# Substitutions in a minibinder against 5-formyltetrahydrofolate cyclo-ligase

The binder covered a largely hydrophobic surface of 5-formyltetrahydrofolate cyclo-ligase from Planctomycetota, where a tryptophan-bearing helix lies beside several strands bordered by acidic loops. All structures and effects on binding described here came from prediction and are presumably reasonable estimates, but none was measured.

Target sequence: MLYVPIRGEIDPITLASWAISADWDLCIGWGSSRSAVLQPVGVQPEFIAGGTWHRDQCEPDAWDMPVPRAHAPVRTASLTAVIVPGLAFDRRGQRLGRGAGVYDRFLSTLAPHTLRIGVIPDAQLVDALPTEPHDVPMHFVVTEKQVIATASLAP

Starting design, an 88-residue minibinder: MTLRELVEYVFEAETEEEALKRLEKLRKKMIKELGKEKAERIAKRARKTIKEMFEVKDEALSKGEKGRQNFNFLRSVAIAQILFLIHN

Computed backbone of the complex, before any changes:
Amino acid sequence: MLYVPIRGEIDPITLASWAISADWDLCIGWGSSRSAVLQPVGVQPEFIAGGTWHRDQCEPDAWDMPVPRAHAPVRTASLTAVIVPGLAFDRRGQRLGRGAGVYDRFLSTLAPHTLRIGVIPDAQLVDALPTEPHDVPMHFVVTEKQVIATASLAP
Amino acid sequence: MTLRELVEYVFEAETEEEALKRLEKLRKKMIKELGKEKAERIAKRARKTIKEMFEVKDEALSKGEKGRQNFNFLRSVAIAQILFLIHN
């Protein structure tokens, strides 16, 4: 599952293009209401045709996130990998989001084997973030300079 | 070199040909540490990932610094994917 980037987020467009060329289903997170857990929705390859996000095909979801109008529900349990944005990550895979717990609730619904990768600019990697008992850490935190494996990836 | 260091070494190659040569070294070490069946499945996946990555490299790099940054993120995700298969 990917995201359509908003201000300050890493743009996963090349990852989306790679997923299409590798015959993976392209999924976007959809907030049907502010009380609903994010629903992964499948989108057609045409949504990223020419290596760009066709935002004119989108409507804002309940969190004002761009989501393609043409989408179909995907079972969360069928997700192979989730690429997770954030304001910050630490080396333990803890995430600082925009608040409201949208991604935190969604991450708690993932199967244990679903790969969780946090993506940020290297300059936004921090030494430590506060933890709560319900936090779901990333398996990896990746930047343009490095790959950080966390304790959630069993050695 | 550890398996992690060898995975990074494979995907840091400048050409597909060099990446595939480095993958042979990784495959042999994975056989010793993970067993032949698991090592061959991961090596098969890594070979496909290398080819897919180099198919998009020239186009990504043609888009300047932003394209280079996007390609570097793709490479980092590819490394993470292979490491995840090693540990699971």

The binder's helix 4 supplied most of the interface, running from target I10 and E144 past L15 and F140 to L153. Helix 3 lay against target W18, and helix 1 reached target V147. Each mutant was built on, and compared with, the best design so far, called the template. Substituted positions always belong to the binder, and the residues they contact to the target.

## Helix 4 and the neighbouring helices

The first mutant combined E to R at position 8, in helix 1, with N to Y at position 70, in helix 4. E8 had only grazed target V147, and N70 had made slight contact with D11, I13 and T14. The pair was predicted to impair binding severely. R8 hydrogen-bonded to the V147 backbone and Y70 rested against D11, but binder E52 and V77 lost their packing with target W18, and binder F73 left I120. The larger side chains may have shifted the binder, trading hydrophobic contacts for peripheral ones.

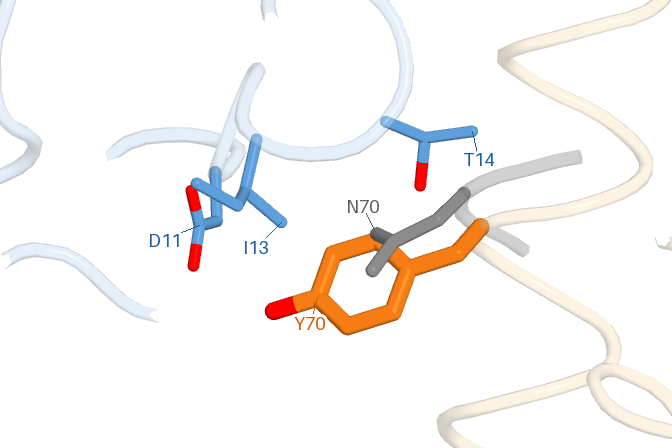
N to Y at position 70 beside target D11, I13 and T14, with the old side chain gray, the new one orange and target residues blue. Only one of the repeated predictions is pictured each time, with dashes for its possible hydrogen bonds; only those that persist from model to model count as bonds in the text.

I to Y at position 79 replaced a helix 4 residue that lay against target V147. A large loss of binding was predicted. The tyrosine still met V147, while contacts disappeared between binder E52 and target W18, N72 and E144, and F73 and I120. A long polar ring probably suited this spot less well than the compact isoleucine.

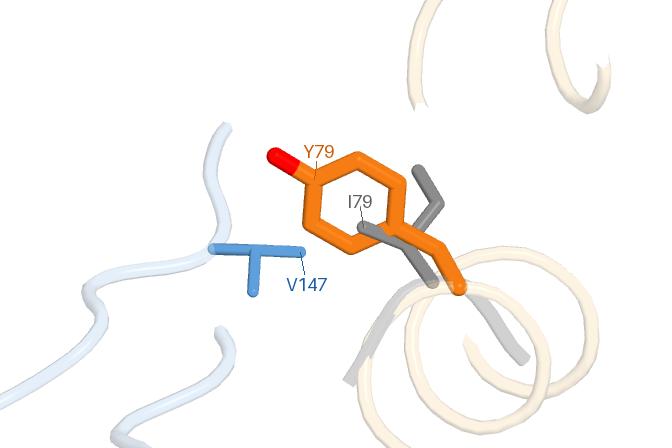
I to Y at position 79, with target V147.

Further along helix 4, F to L at position 84 removed a ring that touched target H113, L115, H139, F140 and L153. This substitution was predicted to impair binding greatly. The leucine retained only L115, and the lost coverage may have mattered in this template.

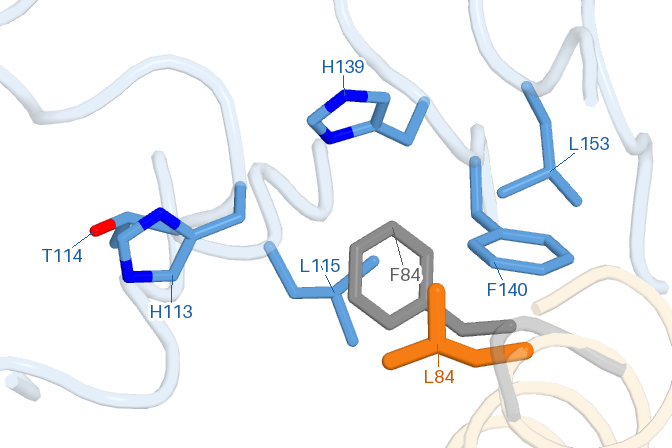
F to L at position 84 among target H113, L115, H139, F140 and L153.

E to D at position 52, in helix 3, was paired with A to I at position 80, in helix 4. E52 had hydrogen-bonded to target W18 and lain against W18 and A22, while A80 had sat against F140. Predicted binding was badly impaired, and the binder could not be placed reliably on the target. A branched side chain may not have fitted where alanine did, although the shorter acid could also have contributed.

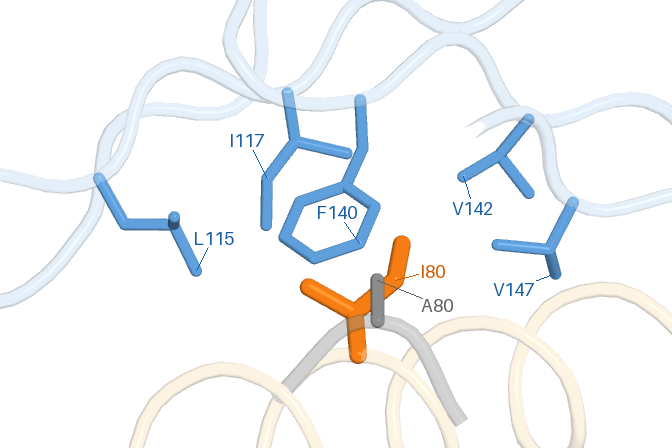
A to I at position 80, with target L115, I117, F140, V142 and V147.

## The start and middle of helix 4

Q to R at position 69 and A to L at position 78 altered residues that had only brushed target E144 and W18, respectively. Together they were predicted to improve binding, and the mutant became the template. R69 lay against E144, L78 met W18, and binder V56 gained contacts with S17 and W18. Binder E52 gave up its hydrogen bond to W18, and V77 its contact with that ring. The longer side chains plausibly filled loosely occupied space, but their contributions could not be separated.

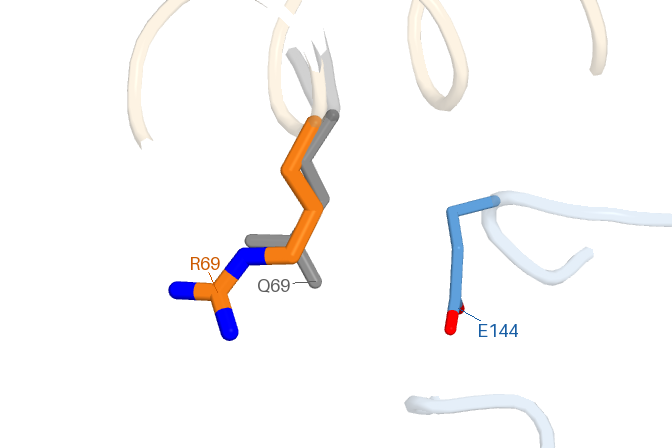
Q to R at position 69, with target E144.

The next mutant carried F to A at position 71, which had been marginally in contact with target T14, and A to R at position 80, opposite F140. It was predicted to impair binding drastically, and no dependable arrangement of the complex emerged. A long, charged side chain would be hard to accommodate against the hydrophobic strands, and removing F71 might also have disturbed the binder itself.

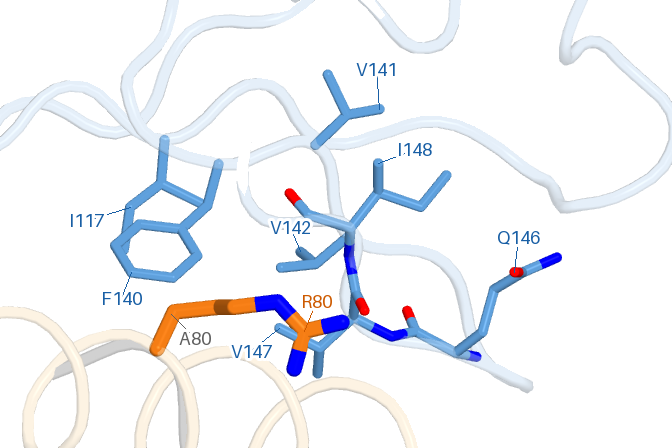
A to R at position 80, laid onto the template's pose, with target I117, F140, V142 and V147.

F to H at position 71, near target T14, was then combined with F to L at position 84, where the template's ring touched L115, H139, F140 and L153. The prediction was for impaired binding. H71 remained at the fringe of T14, and L84 kept L115 and F140. In helix 3, binder E52 regained its hydrogen bond to W18 but lost packing with W18 and S21, and T49 left W18. Reduced packing in both regions may have been responsible.

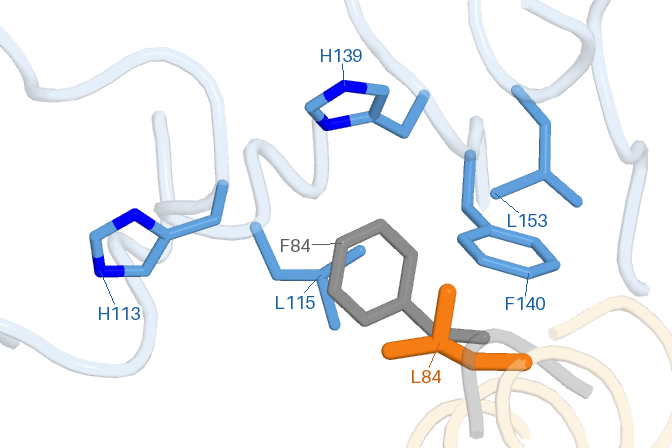
F to L at position 84, with target H113, L115, H139, F140 and L153.

R to H at position 69 and A to Q at position 80 replaced the residues facing target E144 and F140. Binding was predicted to be strongly impaired, with the binder's placement left uncertain. Crowding at position 80 was again a plausible cause, although the histidine's share was unknown.

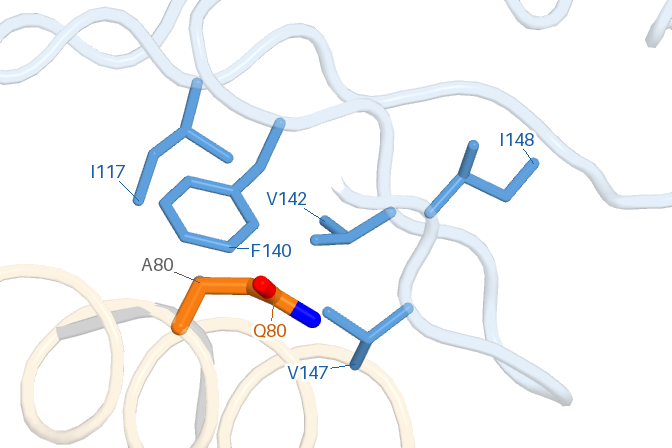
A to Q at position 80, laid onto the template's pose, with target I117, F140, V142 and V147.

## The target's strands and flanking loops

R to F at position 4 removed a hydrogen bond from helix 1 to the backbone of target V147, and L to M at position 78 altered a contact with W18. Predicted binding was essentially unchanged, so the template was retained. F4 lay against V147 and A149, and M78 still met W18. Binder E52 recovered its hydrogen bond to W18 but lost packing with S21 and A22, and T49 left W18. New hydrophobic contact may have offset these losses.

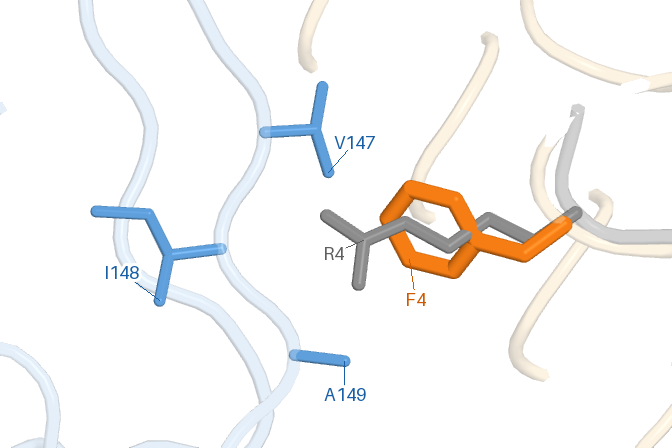
R to F at position 4, with target V147, I148 and A149.

A to L at position 80, against target F140, accompanied F to A at position 84, against L115, H139, F140 and L153. The combination was predicted to impair binding heavily. L80 reached I117, F140 and V147, whereas A84 held no consistent contact. Binder T49 and V56 left W18, and E52 lost packing with S21 while regaining its bond to W18. The leucine may have propped the binder away from the target, so that more local contact meant a poorer overall fit.

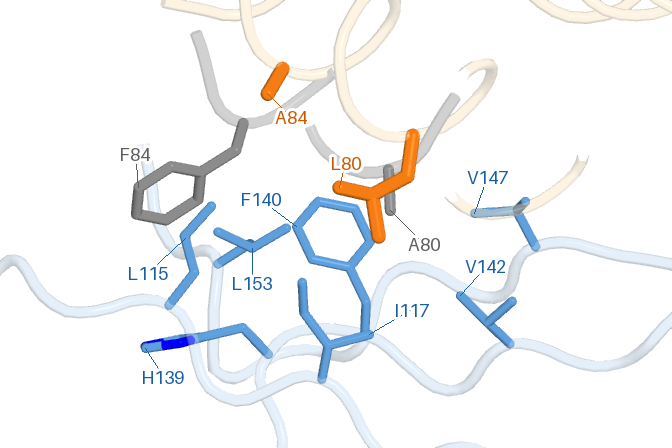
A to L at position 80 and F to A at position 84, with target L115, I117, H139, F140, V147 and L153.

A to N at position 80 and Q to E at position 81 changed adjacent residues that touched target F140 and W24. Severe impairment of binding was predicted, and the complex had no trustworthy geometry. An amide and a negative charge were probably costly to bury on this nonpolar surface.

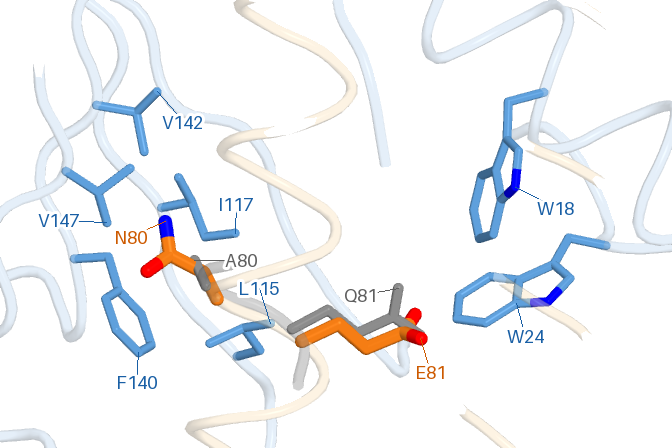
A to N at position 80 and Q to E at position 81, with target W18, W24, L115, I117 and F140.

N to Y at position 70 was revisited alongside H to M at position 87. N70 had skimmed target D11, I13 and T14, and H87 had rested on L153. This mutant was predicted to impair binding markedly. Y70 met D11 and I13, and M87 kept L153, but binder T49, E52 and V56 lost packing with W18, S21 and S17, respectively. Both mutants containing Y70 had thus loosened helix 3, which implicated the tyrosine without isolating it.

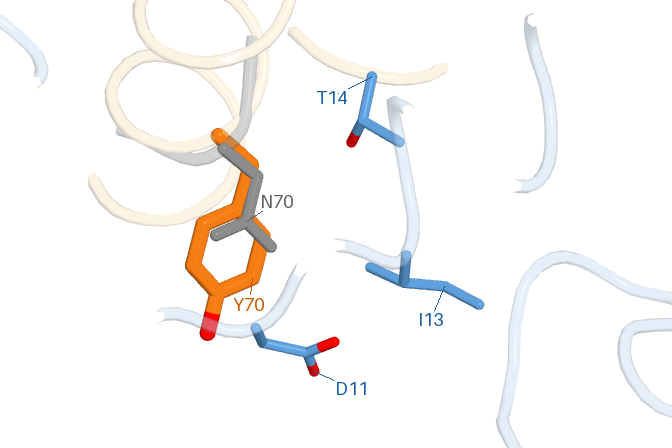
N to Y at position 70, with target D11, I13 and T14.

R to M at position 69 removed the positive charge lying against target E144. No appreciable effect on binding was predicted, and R69 stayed. Methionine made the same contact, suggesting that a long, flexible side chain mattered more here than charge.

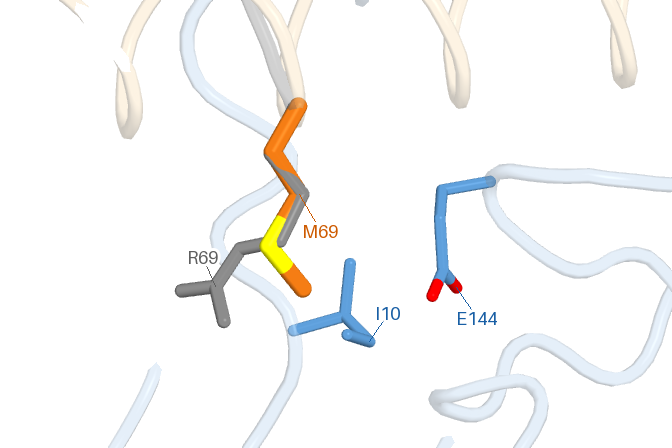
R to M at position 69, with target I10 and E144.

## Helix 3 and the far end of helix 4

E to F at position 52 was joined by L to I at position 83. E52 had lain against target W18, S21 and A22 and hydrogen-bonded to S21, while L83 had touched F140. The mutant was predicted to bind about as well as the template and was not adopted. F52 covered S17, W18 and S21, I83 kept F140, and binder Q81 gained W18. Against this, binder R4 lost its bond to V147, T49 left W18 and V56 left S17. Gains and losses apparently balanced.

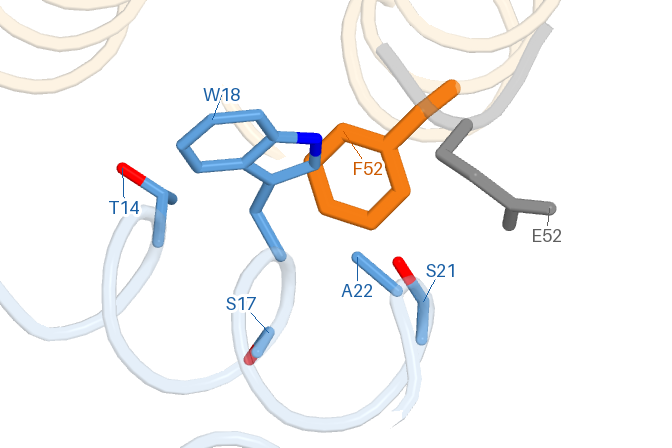
E to F at position 52, with target S17, W18, S21 and A22.

E to K at position 55 reversed the charge of a helix 3 residue that scarcely reached target S21. It was predicted to improve binding and entered the template. The lysine was equally distant from S21, so the contacts did not explain the gain. Longer-range attraction to acidic target residues such as D23 was one possibility.

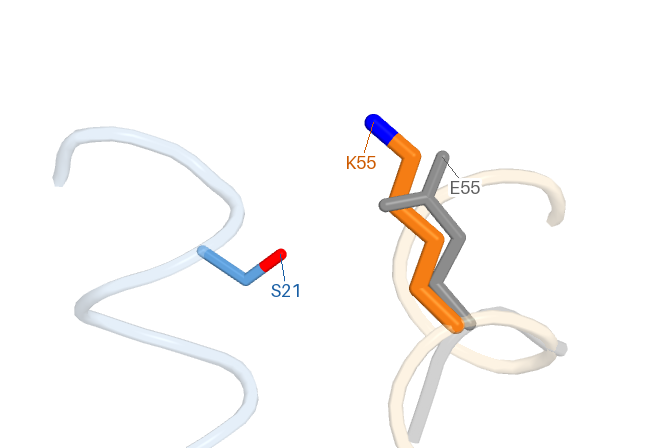
E to K at position 55, with target S21.

E to A at position 52 shortened the residue that met target W18, S21 and A22 and hydrogen-bonded to S21, while Q to Y at position 81 enlarged the one against W24. Improved binding was predicted, and both substitutions were carried forward. A52 kept the same neighbours without the hydrogen bond, and Y81 spanned W24 and L115. Added aromatic contact, removal of a partly buried acid, or both may have helped.

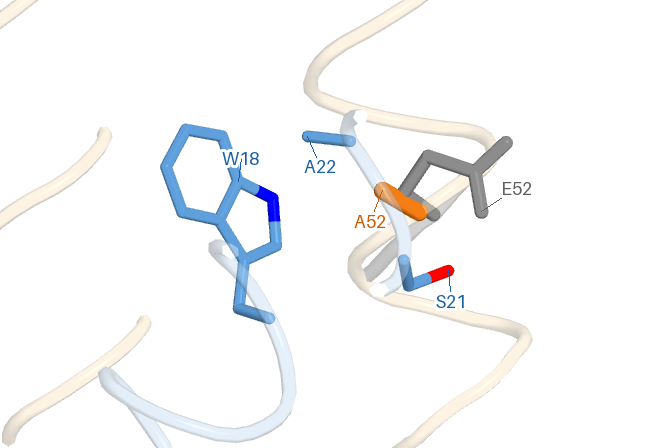
E to A at position 52, with target W18, S21 and A22.

M to F at position 53, on the margin of target W18, was combined with F to T at position 84, against L115, H139, F140 and L153. Binding was predicted to remain much the same, and the template stood. F53 stayed marginal and T84 touched only L115, while binder F73 lost V119 and Y81 lost L115. The contacts did not explain this tolerance. Given the earlier leucine mutants, the value of F84 seemed to depend on the rest of the design.

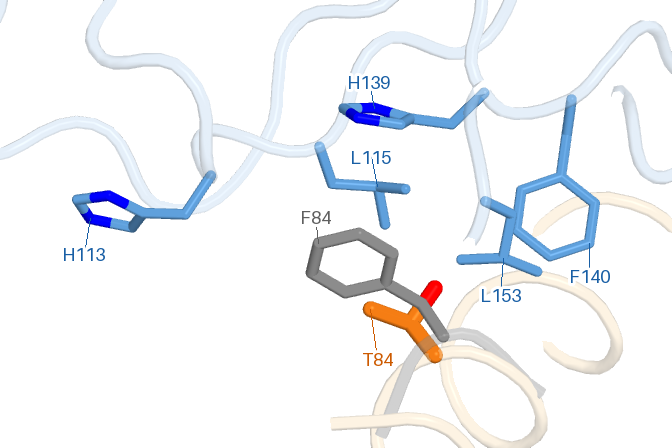
F to T at position 84, with target H113, L115, H139, F140 and L153.

## The interface as a whole

The best design carried E to A at position 52, E to K at position 55, Q to R at position 69, A to L at position 78 and Q to Y at position 81. It was predicted to bind far better than the starting design, with a confidently modelled interface that included salt bridges from binder K48 to target D23 and from binder K66 to target D11.

Final design: MTLRELVEYVFEAETEEEALKRLEKLRKKMIKELGKEKAERIAKRARKTIKAMFKVKDEALSKGEKGRRNFNFLRSVLIAYILFLIHN

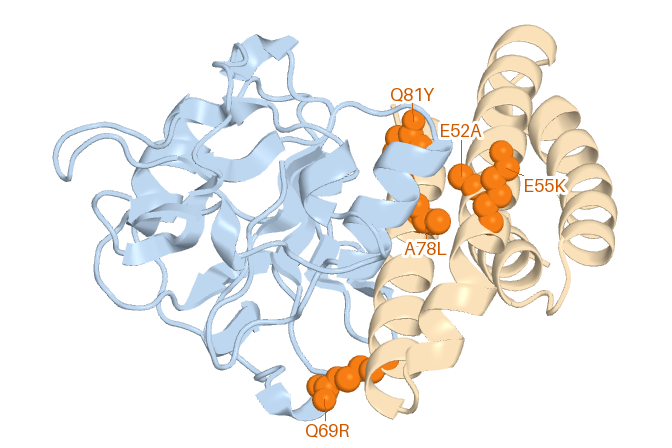
The final complex, with the target pale blue, the binder pale orange and side chains that differ from the start as orange spheres.

The predictions favored a closely seated, mostly hydrophobic helix 4. Binder F73, L74 and V77 covered the region of target I10 and L15, S76 hydrogen-bonded to the T143 backbone, and I79 and L83 met V147 and F140. Target W18 was best surrounded by binder T49, A52, V56 and an aliphatic residue at position 78, with an aromatic residue at position 81 reaching W24 and L115. At the edges, position 69 accepted a long side chain, charged or not, and position 55 preferred lysine to glutamate. Phenylalanine was the safest choice at position 84, although not indispensable in every setting.

The predictions argued most consistently against enlarging A80, opposite target F140: every such mutant fared far worse, though each carried another substitution. Tyrosine was disfavored at position 79 and probably at position 70, where its local contact came with lost packing elsewhere in the interface.